Designing a minibinder for RNA polymerase subunit sigma-24

The target is RNA polymerase subunit sigma-24 from Eubacteriales.

Target sequence: MEPERAAACYRAYLDGDDAAFSVIVEDYRDPVTFFIQRYVHDIHAAEDLAMEVFMDLVIHRHRYNFKHSLRTYLFVLARSKALDHLRRMRRQAGYETDSDQMPDQADLFDLEAHVIRNEELRRLHEALIQLPQDQQIAVHLVYFESYSYEETAKIMKKTRKQVDNLLYRAKNTLRMMIGEDGVPAK

Starting binder sequence: MIFKILKKKKVTKEEVEFVIKEVKEFIEEKKERNKKLFKKFKKRLKKAGDISEEDKERGLEIIQNNMSAFLIRLIILLKAIVKEAKEKLK

This is the structural model for those sequences.
Amino acid sequence: MEPERAAACYRAYLDGDDAAFSVIVEDYRDPVTFFIQRYVHDIHAAEDLAMEVFMDLVIHRHRYNFKHSLRTYLFVLARSKALDHLRRMRRQAGYETDSDQMPDQADLFDLEAHVIRNEELRRLHEALIQLPQDQQIAVHLVYFESYSYEETAKIMKKTRKQVDNLLYRAKNTLRMMIGEDGVPAK
Amino acid sequence: MIFKILKKKKVTKEEVEFVIKEVKEFIEEKKERNKKLFKKFKKRLKKAGDISEEDKERGLEIIQNNMSAFLIRLIILLKAIVKEAKEKLK
């Protein structure tokens, strides 16, 4: 959805047009879910947290101030929900765990990999899940969501230089895993 | 694992049964999670004091309709996967 159209849909929603809200949920559900999945490796939990982001738009509809795109606002909310979830998972485990060392691997269903018919994108997806989390997030924002490095830094709450380093290392690792022809030029 | 089975030209009965079992478990877990999430959202809306009851109902309905439509599409996709596996049985 174009940023200007998304803003117009949100203004219509604030004016009582519930059909405009339905369009927002339909268009952003998948991007928000996939972004959360880079933090939370359980696809079911990622889907639930995505729906909680949209419930925030029902409850706190006036908090969005139009200073940034609706998509950026949703990703900032999504990151917050994902981090809150990870903190809750640590408390339930009764001790601090290293999520990078012990990711949740219980869900072996990867519907995304099965429905991807473009072999290059499937190989890239399979290689991406092997990267360190921050590298996965940076690659997702730049290549899948088309964010600039500066916008990516804002969403991730990192410096531009930190994002540069993350993407440099991610590209080198991806080239080693799947070769130059498999790495997107962008 | 299901993806590796689907790449084969021929599959065994045991492989088809594995695909069916995994698909059924995935669907049932998603149904149960949707029920729990809907109950959680109703509780959140009860605590929200500055929203009209009409806005609460309309917002919840839109989110619930999205969750249901997604589940239906997922079931259709997963049934196609099972059908594909059965066609390779020899």

Every structure and outcome here is computed, so each verdict comes from a model and none from an assay.

1. With F3L and M67F, is the binder expected to hold the target more firmly than the starting design, our first reference? Prediction: No, less firmly. In binder helix 1, Leu3 keeps the old phenylalanine's contact with target His114 and adds Leu111. In helix 3, Met67 touches only target Met51, whereas Phe67 also meets Arg29, Glu47, Ala50 and Phe54. A rigid ring may fit worse than flexible methionine despite its extra neighbours, but either mutation could be responsible.

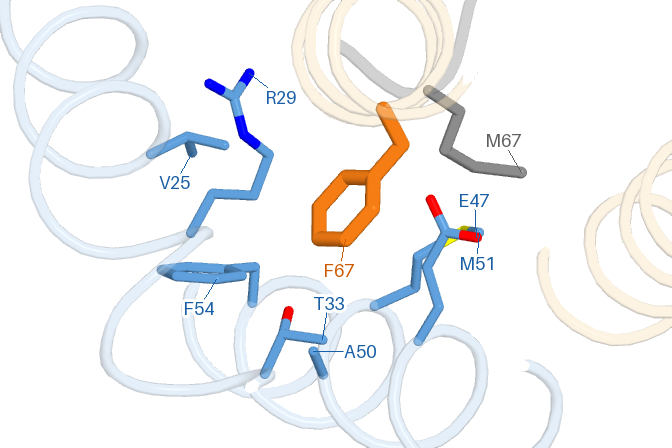
M67F, with the old side chain in gray, the new one in orange and target residues, including Arg29, Glu47, Met51 and Phe54, in blue. Here and below, any dashes link polar atoms that lie close in one sampled model; the description keeps to bonds found in a majority of the models.

2. Would the I62L mutant be predicted to bind less well than the reference? Prediction: No, it would bind better. In binder helix 3, Ile62 lies against target Asp18, Phe21 and Ser22; leucine exchanges Ser22 for Tyr13. Branching farther from the backbone, it may fit these aromatic rings better. Binder Phe41 also shifts from target Met51 and Glu52 to the nonpolar Val58 and Ile59. I62L is carried forward in the new reference.

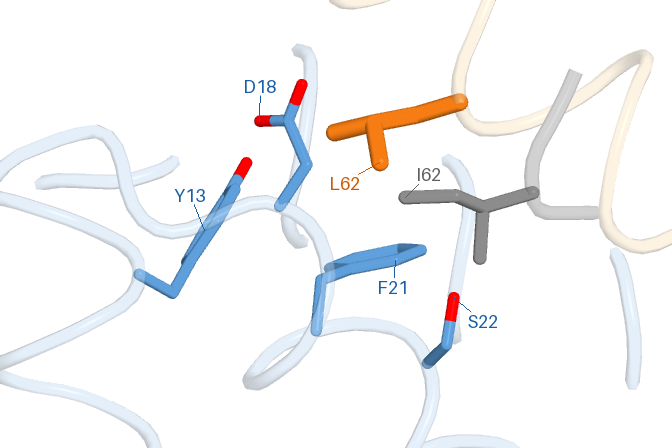
I62L beside target Tyr13, Asp18, Phe21 and Ser22.

3. What is the modelled effect of S68E on binding? Prediction: Decline. Neither serine nor glutamate at this position in binder helix 3 keeps a lasting contact with the target. The new charge might disturb the binder itself, but the contacts do not explain the loss.

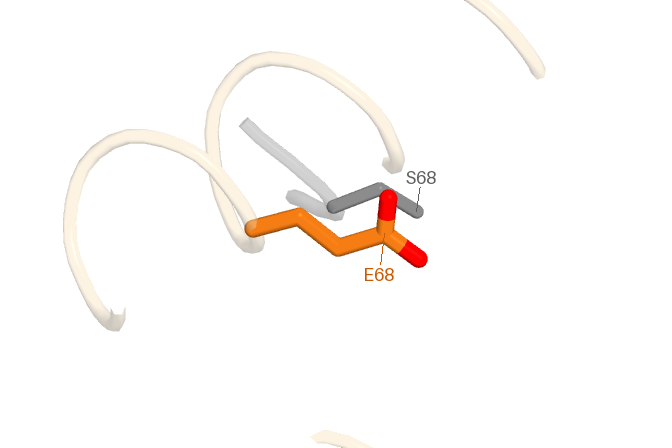
S68E, with no target residue near enough to be drawn.

4. Suppose F26Y is introduced: is binding predicted to drop? Prediction: No, it stays about level. Phe26, in binder helix 2, rests against target His44. Tyrosine preserves that contact and also reaches Leu108 in a target loop. The site seems to have room for a hydroxyl without rewarding it, and the reference is unchanged.

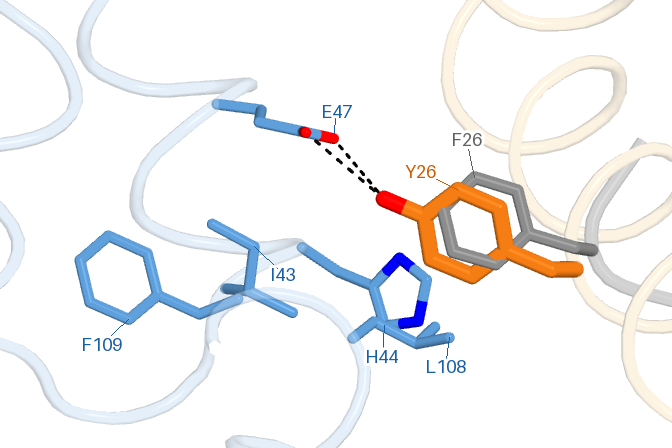
F26Y near target Ile43, His44, Glu47, Leu108 and Phe109.

5. Do K4Y and F41M together give a firmer predicted hold? Prediction: No, a much weaker one. Position 4, in binder helix 1, stays clear of the target with either residue. In helix 2, Phe41 covers target Met55, Val58 and Ile59, while Met41 keeps Met55 but trades the other two for Met51 and Glu52. Losing a broad ring from this nonpolar patch is the likelier cause, though the pairing leaves that unproven.

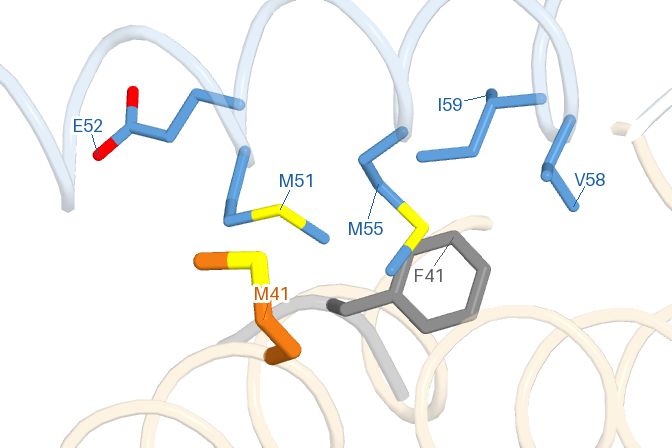
F41M among target Met51, Glu52, Met55, Val58 and Ile59.

6. Should we expect R44Q to bind less well than the reference? Prediction: No, about as well. Arg44, in binder helix 2, forms a salt bridge with target Asp56 and leans on Ile59, but also sits near the positive Lys81. Neutral glutamine keeps only the Ile59 contact. The lost attraction and the relieved repulsion may roughly cancel, and the mutation is not kept.

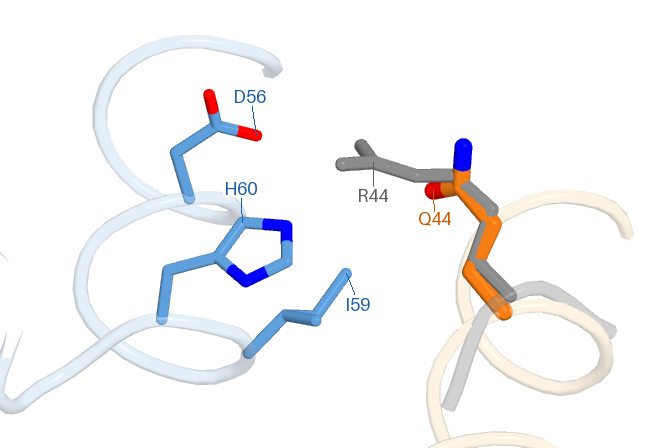
R44Q beside target Asp56, Ile59 and His60.

7. Which word sums up the computed effect of F3H with R44M? Prediction: Decline. Binder Phe3 has no persistent target contact in this reference, and His3 only grazes Asp107 and Asp110. Met44 keeps target Ile59 and loses the Asp56 salt bridge, as glutamine did without harm, so that loss alone is a poor explanation. Binder Phe41 slips off target Val58 and Leu37 off Met55, which may matter more. Neither mutation can be singled out.

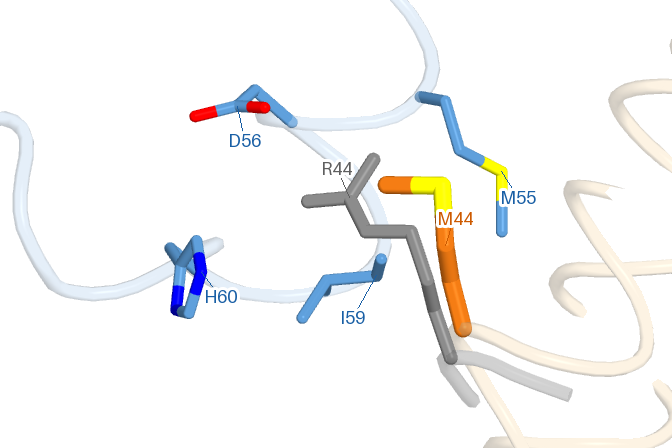
R44M with target Met55, Asp56, Ile59 and His60.

8. If R33F is made, does predicted binding fall? Prediction: Yes, sharply. Arg33, in binder helix 2, lies along target His44 and pairs with the negative Asp48. Phenylalanine still touches His44 but cannot form the salt bridge, and probably leaves the carboxylate short of a partner. Compare position 44: salt bridges on the same helix can differ greatly in apparent worth.

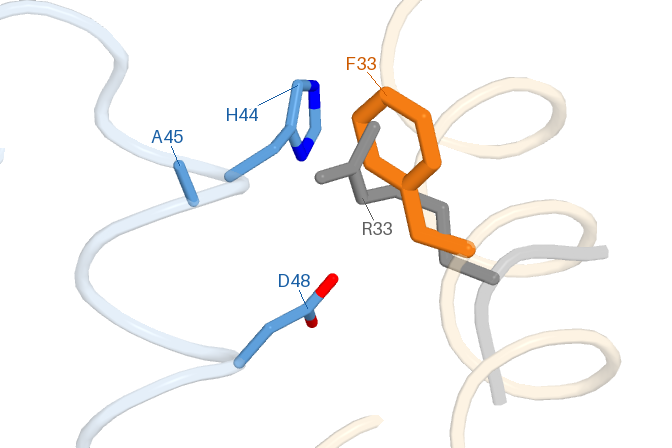
R33F facing target His44, Ala45 and Asp48.

9. Would N66L tighten the binder's modelled grip? Prediction: No, it holds about as firmly as before. Asn66, in binder helix 3, touches target Ser22 and Val25 and hydrogen-bonds to the serine. Leucine gives up that bond, keeps both neighbours and adds Phe21. Nonpolar contact plausibly makes up for the lost bond, and the reference retains asparagine.

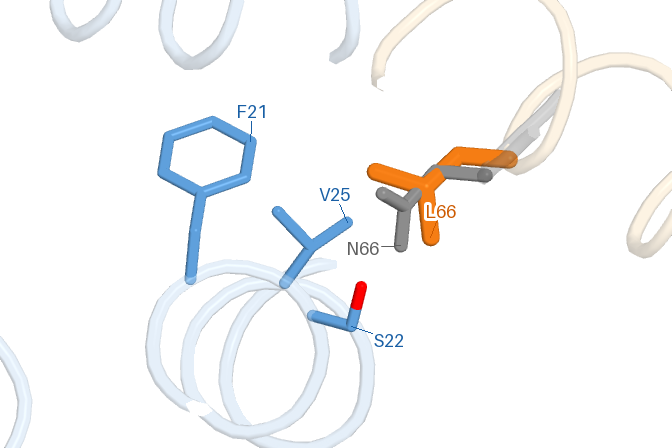
N66L beside target Phe21, Ser22 and Val25.

10. Is the I51F mutant expected to bind less well than the reference? Prediction: No, about as well. Ile51, in the binder loop between helices 2 and 3, touches target Ile59, and phenylalanine extends to Arg61 too. That arginine gains a hydrogen bond to the backbone of binder Asp50 but loses its salt bridge with binder Asp55. The exchange appears even, and I51F is set aside.

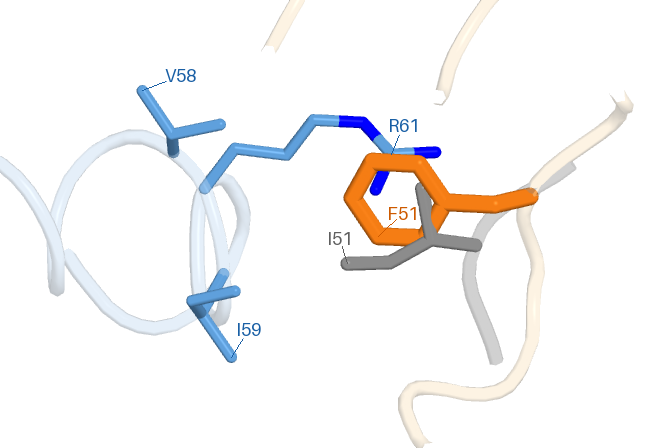
I51F near target Val58, Ile59 and Arg61.

11. What do F26Y and I81F do to computed binding? Prediction: Nothing. This time binder Tyr26 adds target Phe109 and a hydrogen bond with Glu47 to its His44 contact. Ile81, in binder helix 3, makes no regular target contact, and Phe81 merely brushes Leu111 and His114. As F26Y alone is also neutral, neither seems to add much, and neither is kept.

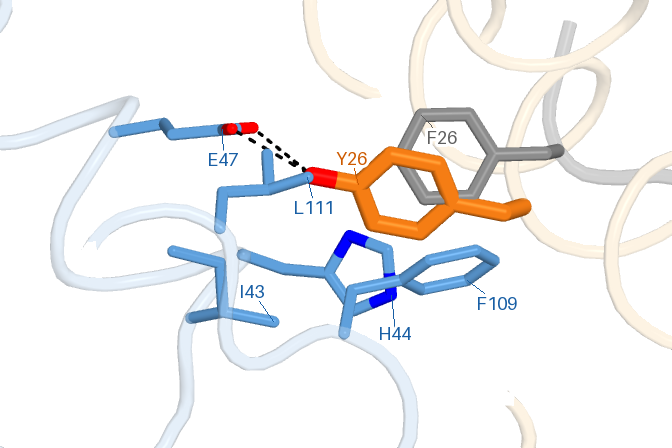
F26Y with target Ile43, His44, Glu47, Phe109 and Leu111.

12. Assume M67Y is introduced: is binding predicted to drop? Prediction: Yes, steeply. Binder Met67 nestles against target Met51 and Met55, while tyrosine retains only Met51. Binder Asp55 also loses its salt bridge with target Arg61. A stiff, polar-tipped ring probably adapts poorly to this methionine surface. The earlier mutant containing M67F hints at the same dislike of rings, but here the change stands alone.

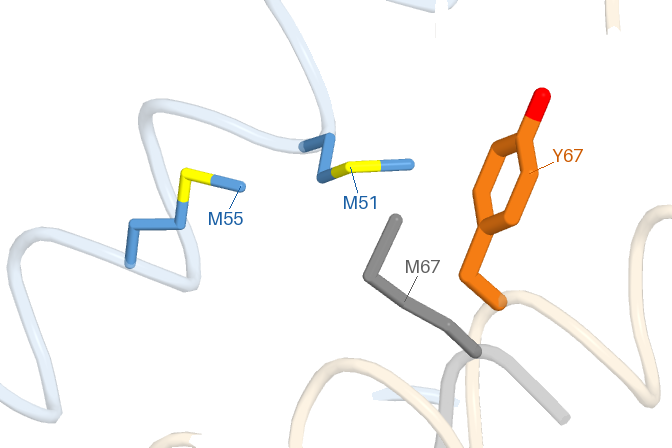
M67Y beside target Met51 and Met55.

13. With I63F, is the binder expected to hold on more firmly? Prediction: No, far less firmly. Ile63, in binder helix 3, fits among target Phe21, Met55 and Val58. Phenylalanine keeps Met55 and picks up Met51, but loses Phe21 and Val58. The ring is likely too bulky for the hollow that isoleucine fills, so being hydrophobic is not enough.

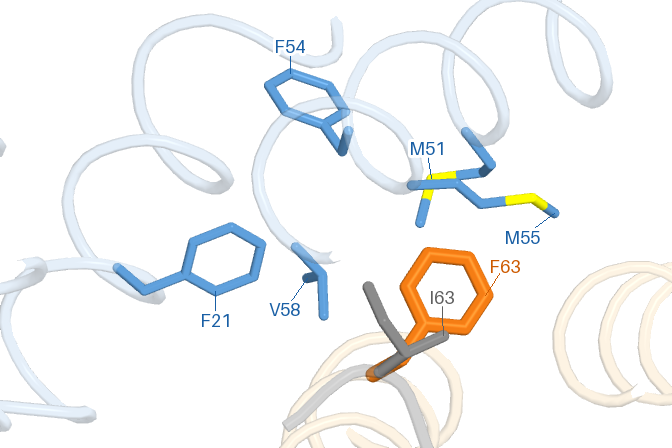
I63F among target Phe21, Met51, Phe54, Met55 and Val58.

14. Would D55E with N66L be predicted to bind less well than the reference? Prediction: No, about as well. In binder helix 3, Asp55 forms a salt bridge with target Arg61, which the longer glutamate hardly reaches. Leu66 again swaps the hydrogen bond to target Ser22 for contact with Phe21. Since N66L alone is neutral, the salt bridge looks dispensable. The reference stays as it is.

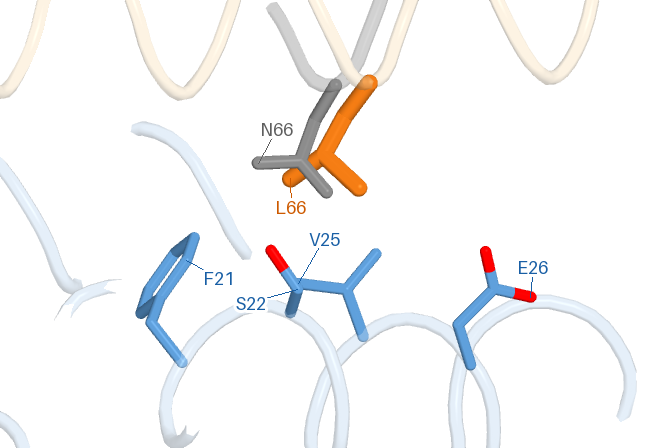
N66L with target Phe21, Ser22, Val25 and Glu26.

15. Which word describes the modelled effect of F41Y with I51V? Prediction: Decline, and a large one. Binder Tyr41 meets the same target residues as phenylalanine: Met55, Val58 and Ile59. The shorter Val51 keeps only a faint contact with target Ile59. Burying a hydroxyl in a nonpolar patch could be costly, as could loosening the loop, but the contacts cannot apportion so large a loss.

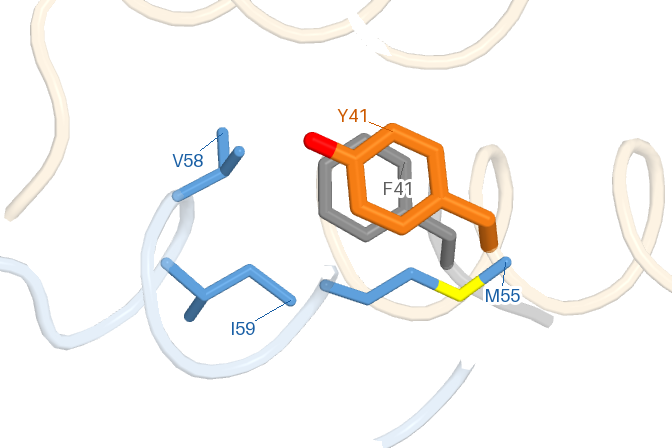
F41Y against target Met55, Val58 and Ile59.

16. Suppose K4N is made: does predicted binding fall? Prediction: No, it stays about level. Neither lysine nor asparagine at binder position 4 engages the target consistently, so the charge seems unimportant. This fits the suspicion that F41M drove the earlier loss, although asparagine cannot tell us what tyrosine does. K4N is not kept.

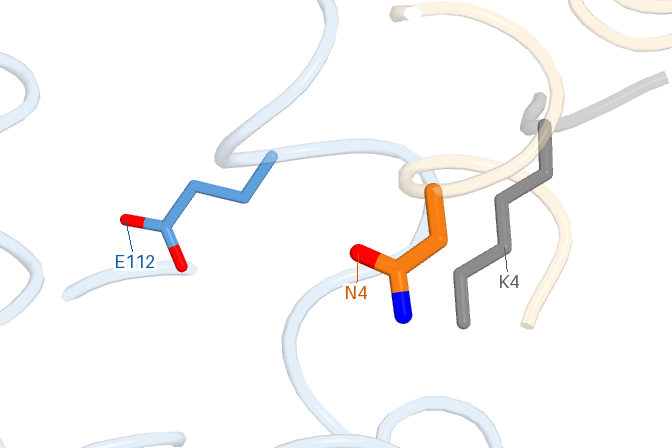
K4N with target Glu112.

17. Do R44M and F70Y together give a firmer predicted hold? Prediction: No, a weaker one. In binder helix 3, Tyr70 keeps the old ring's contact with target Arg29 and adds a hydrogen bond to Asp30. Binder Met44 retains target Ile59 but not Asp56. Once more, binder Phe41 leaves target Val58 and Leu37 leaves Met55. The same shift in both R44M mutants casts suspicion on methionine, though it is never tested alone.

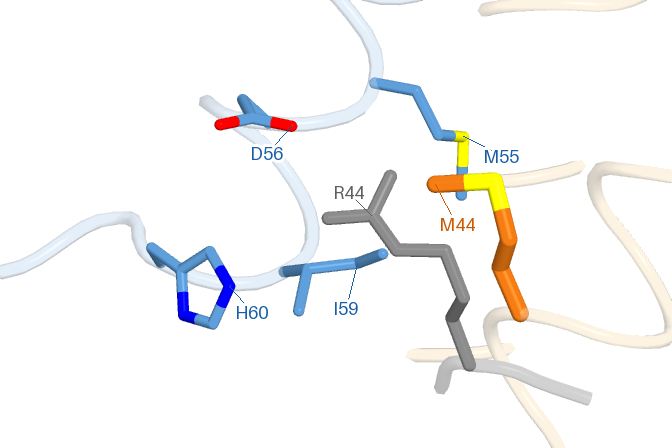
R44M beside target Met55, Asp56, Ile59 and His60.

18. Is the mutant with I2A and G59L expected to bind less well than the reference? Prediction: No, it binds better. In binder helix 1, Ile2 has no stable target contact, whereas Ala2 sits against Phe109, and neighbouring Phe3 gains a backbone-to-backbone hydrogen bond with target Leu108. In helix 3, Gly59 scarcely reaches target Val58, while leucine rests against it. The smaller residue may let the target loop approach, and the larger may fill a gap while steadying its helix. Both are carried forward and share the credit.

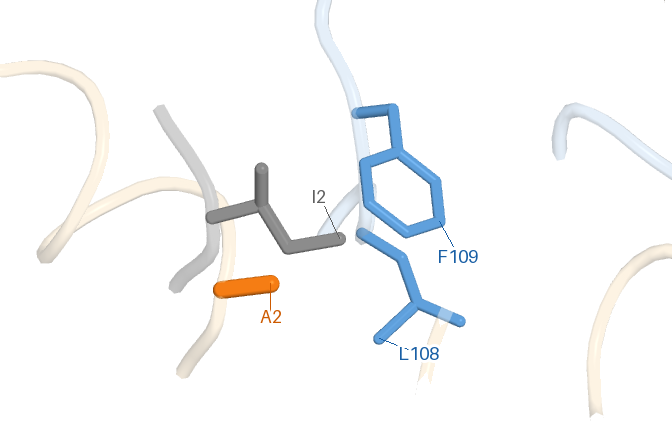
I2A near target Leu108 and Phe109, with the old binder laid onto the new pose.

The best design overall carries I2A, G59L and I62L. It is predicted to bind better than the starting design, and its interface is modelled with confidence.

Final binder sequence: MAFKILKKKKVTKEEVEFVIKEVKEFIEEKKERNKKLFKKFKKRLKKAGDISEEDKERLLELIQNNMSAFLIRLIILLKAIVKEAKEKLK

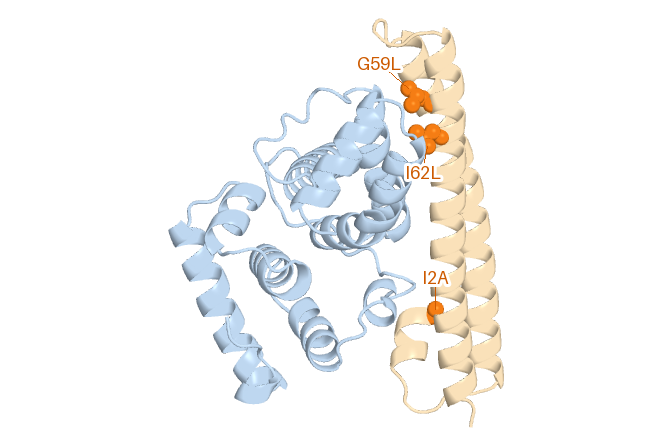
The final complex, with the target in pale blue, the binder in pale orange and the side chains that differ from the start as orange spheres.

What does this target want from a binder? The predictions favor close-fitting nonpolar side chains over the target's Phe21, Met51, Met55, Val58 and Ile59. On the binder, that means isoleucine at 63, flexible methionine at 67, leucine at 62 and probably phenylalanine at 41. They also favor binder Arg33, opposite target Asp48. Alanine at binder position 2, against target Phe109, and leucine at 59, against target Val58, are favored as a pair.

There is more freedom at binder positions 26, 51 and 66, where tyrosine, phenylalanine and leucine respectively leave predicted binding about level, and the salt bridges made by binder residues 44 and 55 appear optional. The predictions argue against aromatic rings at binder positions 33, 63 and 67, against glutamate at 68 and, less certainly, against methionine at 44 or replacing Phe41. A snug fit on the nonpolar patch, backed by the charge pair at target Asp48, appears to matter more than simply adding contacts.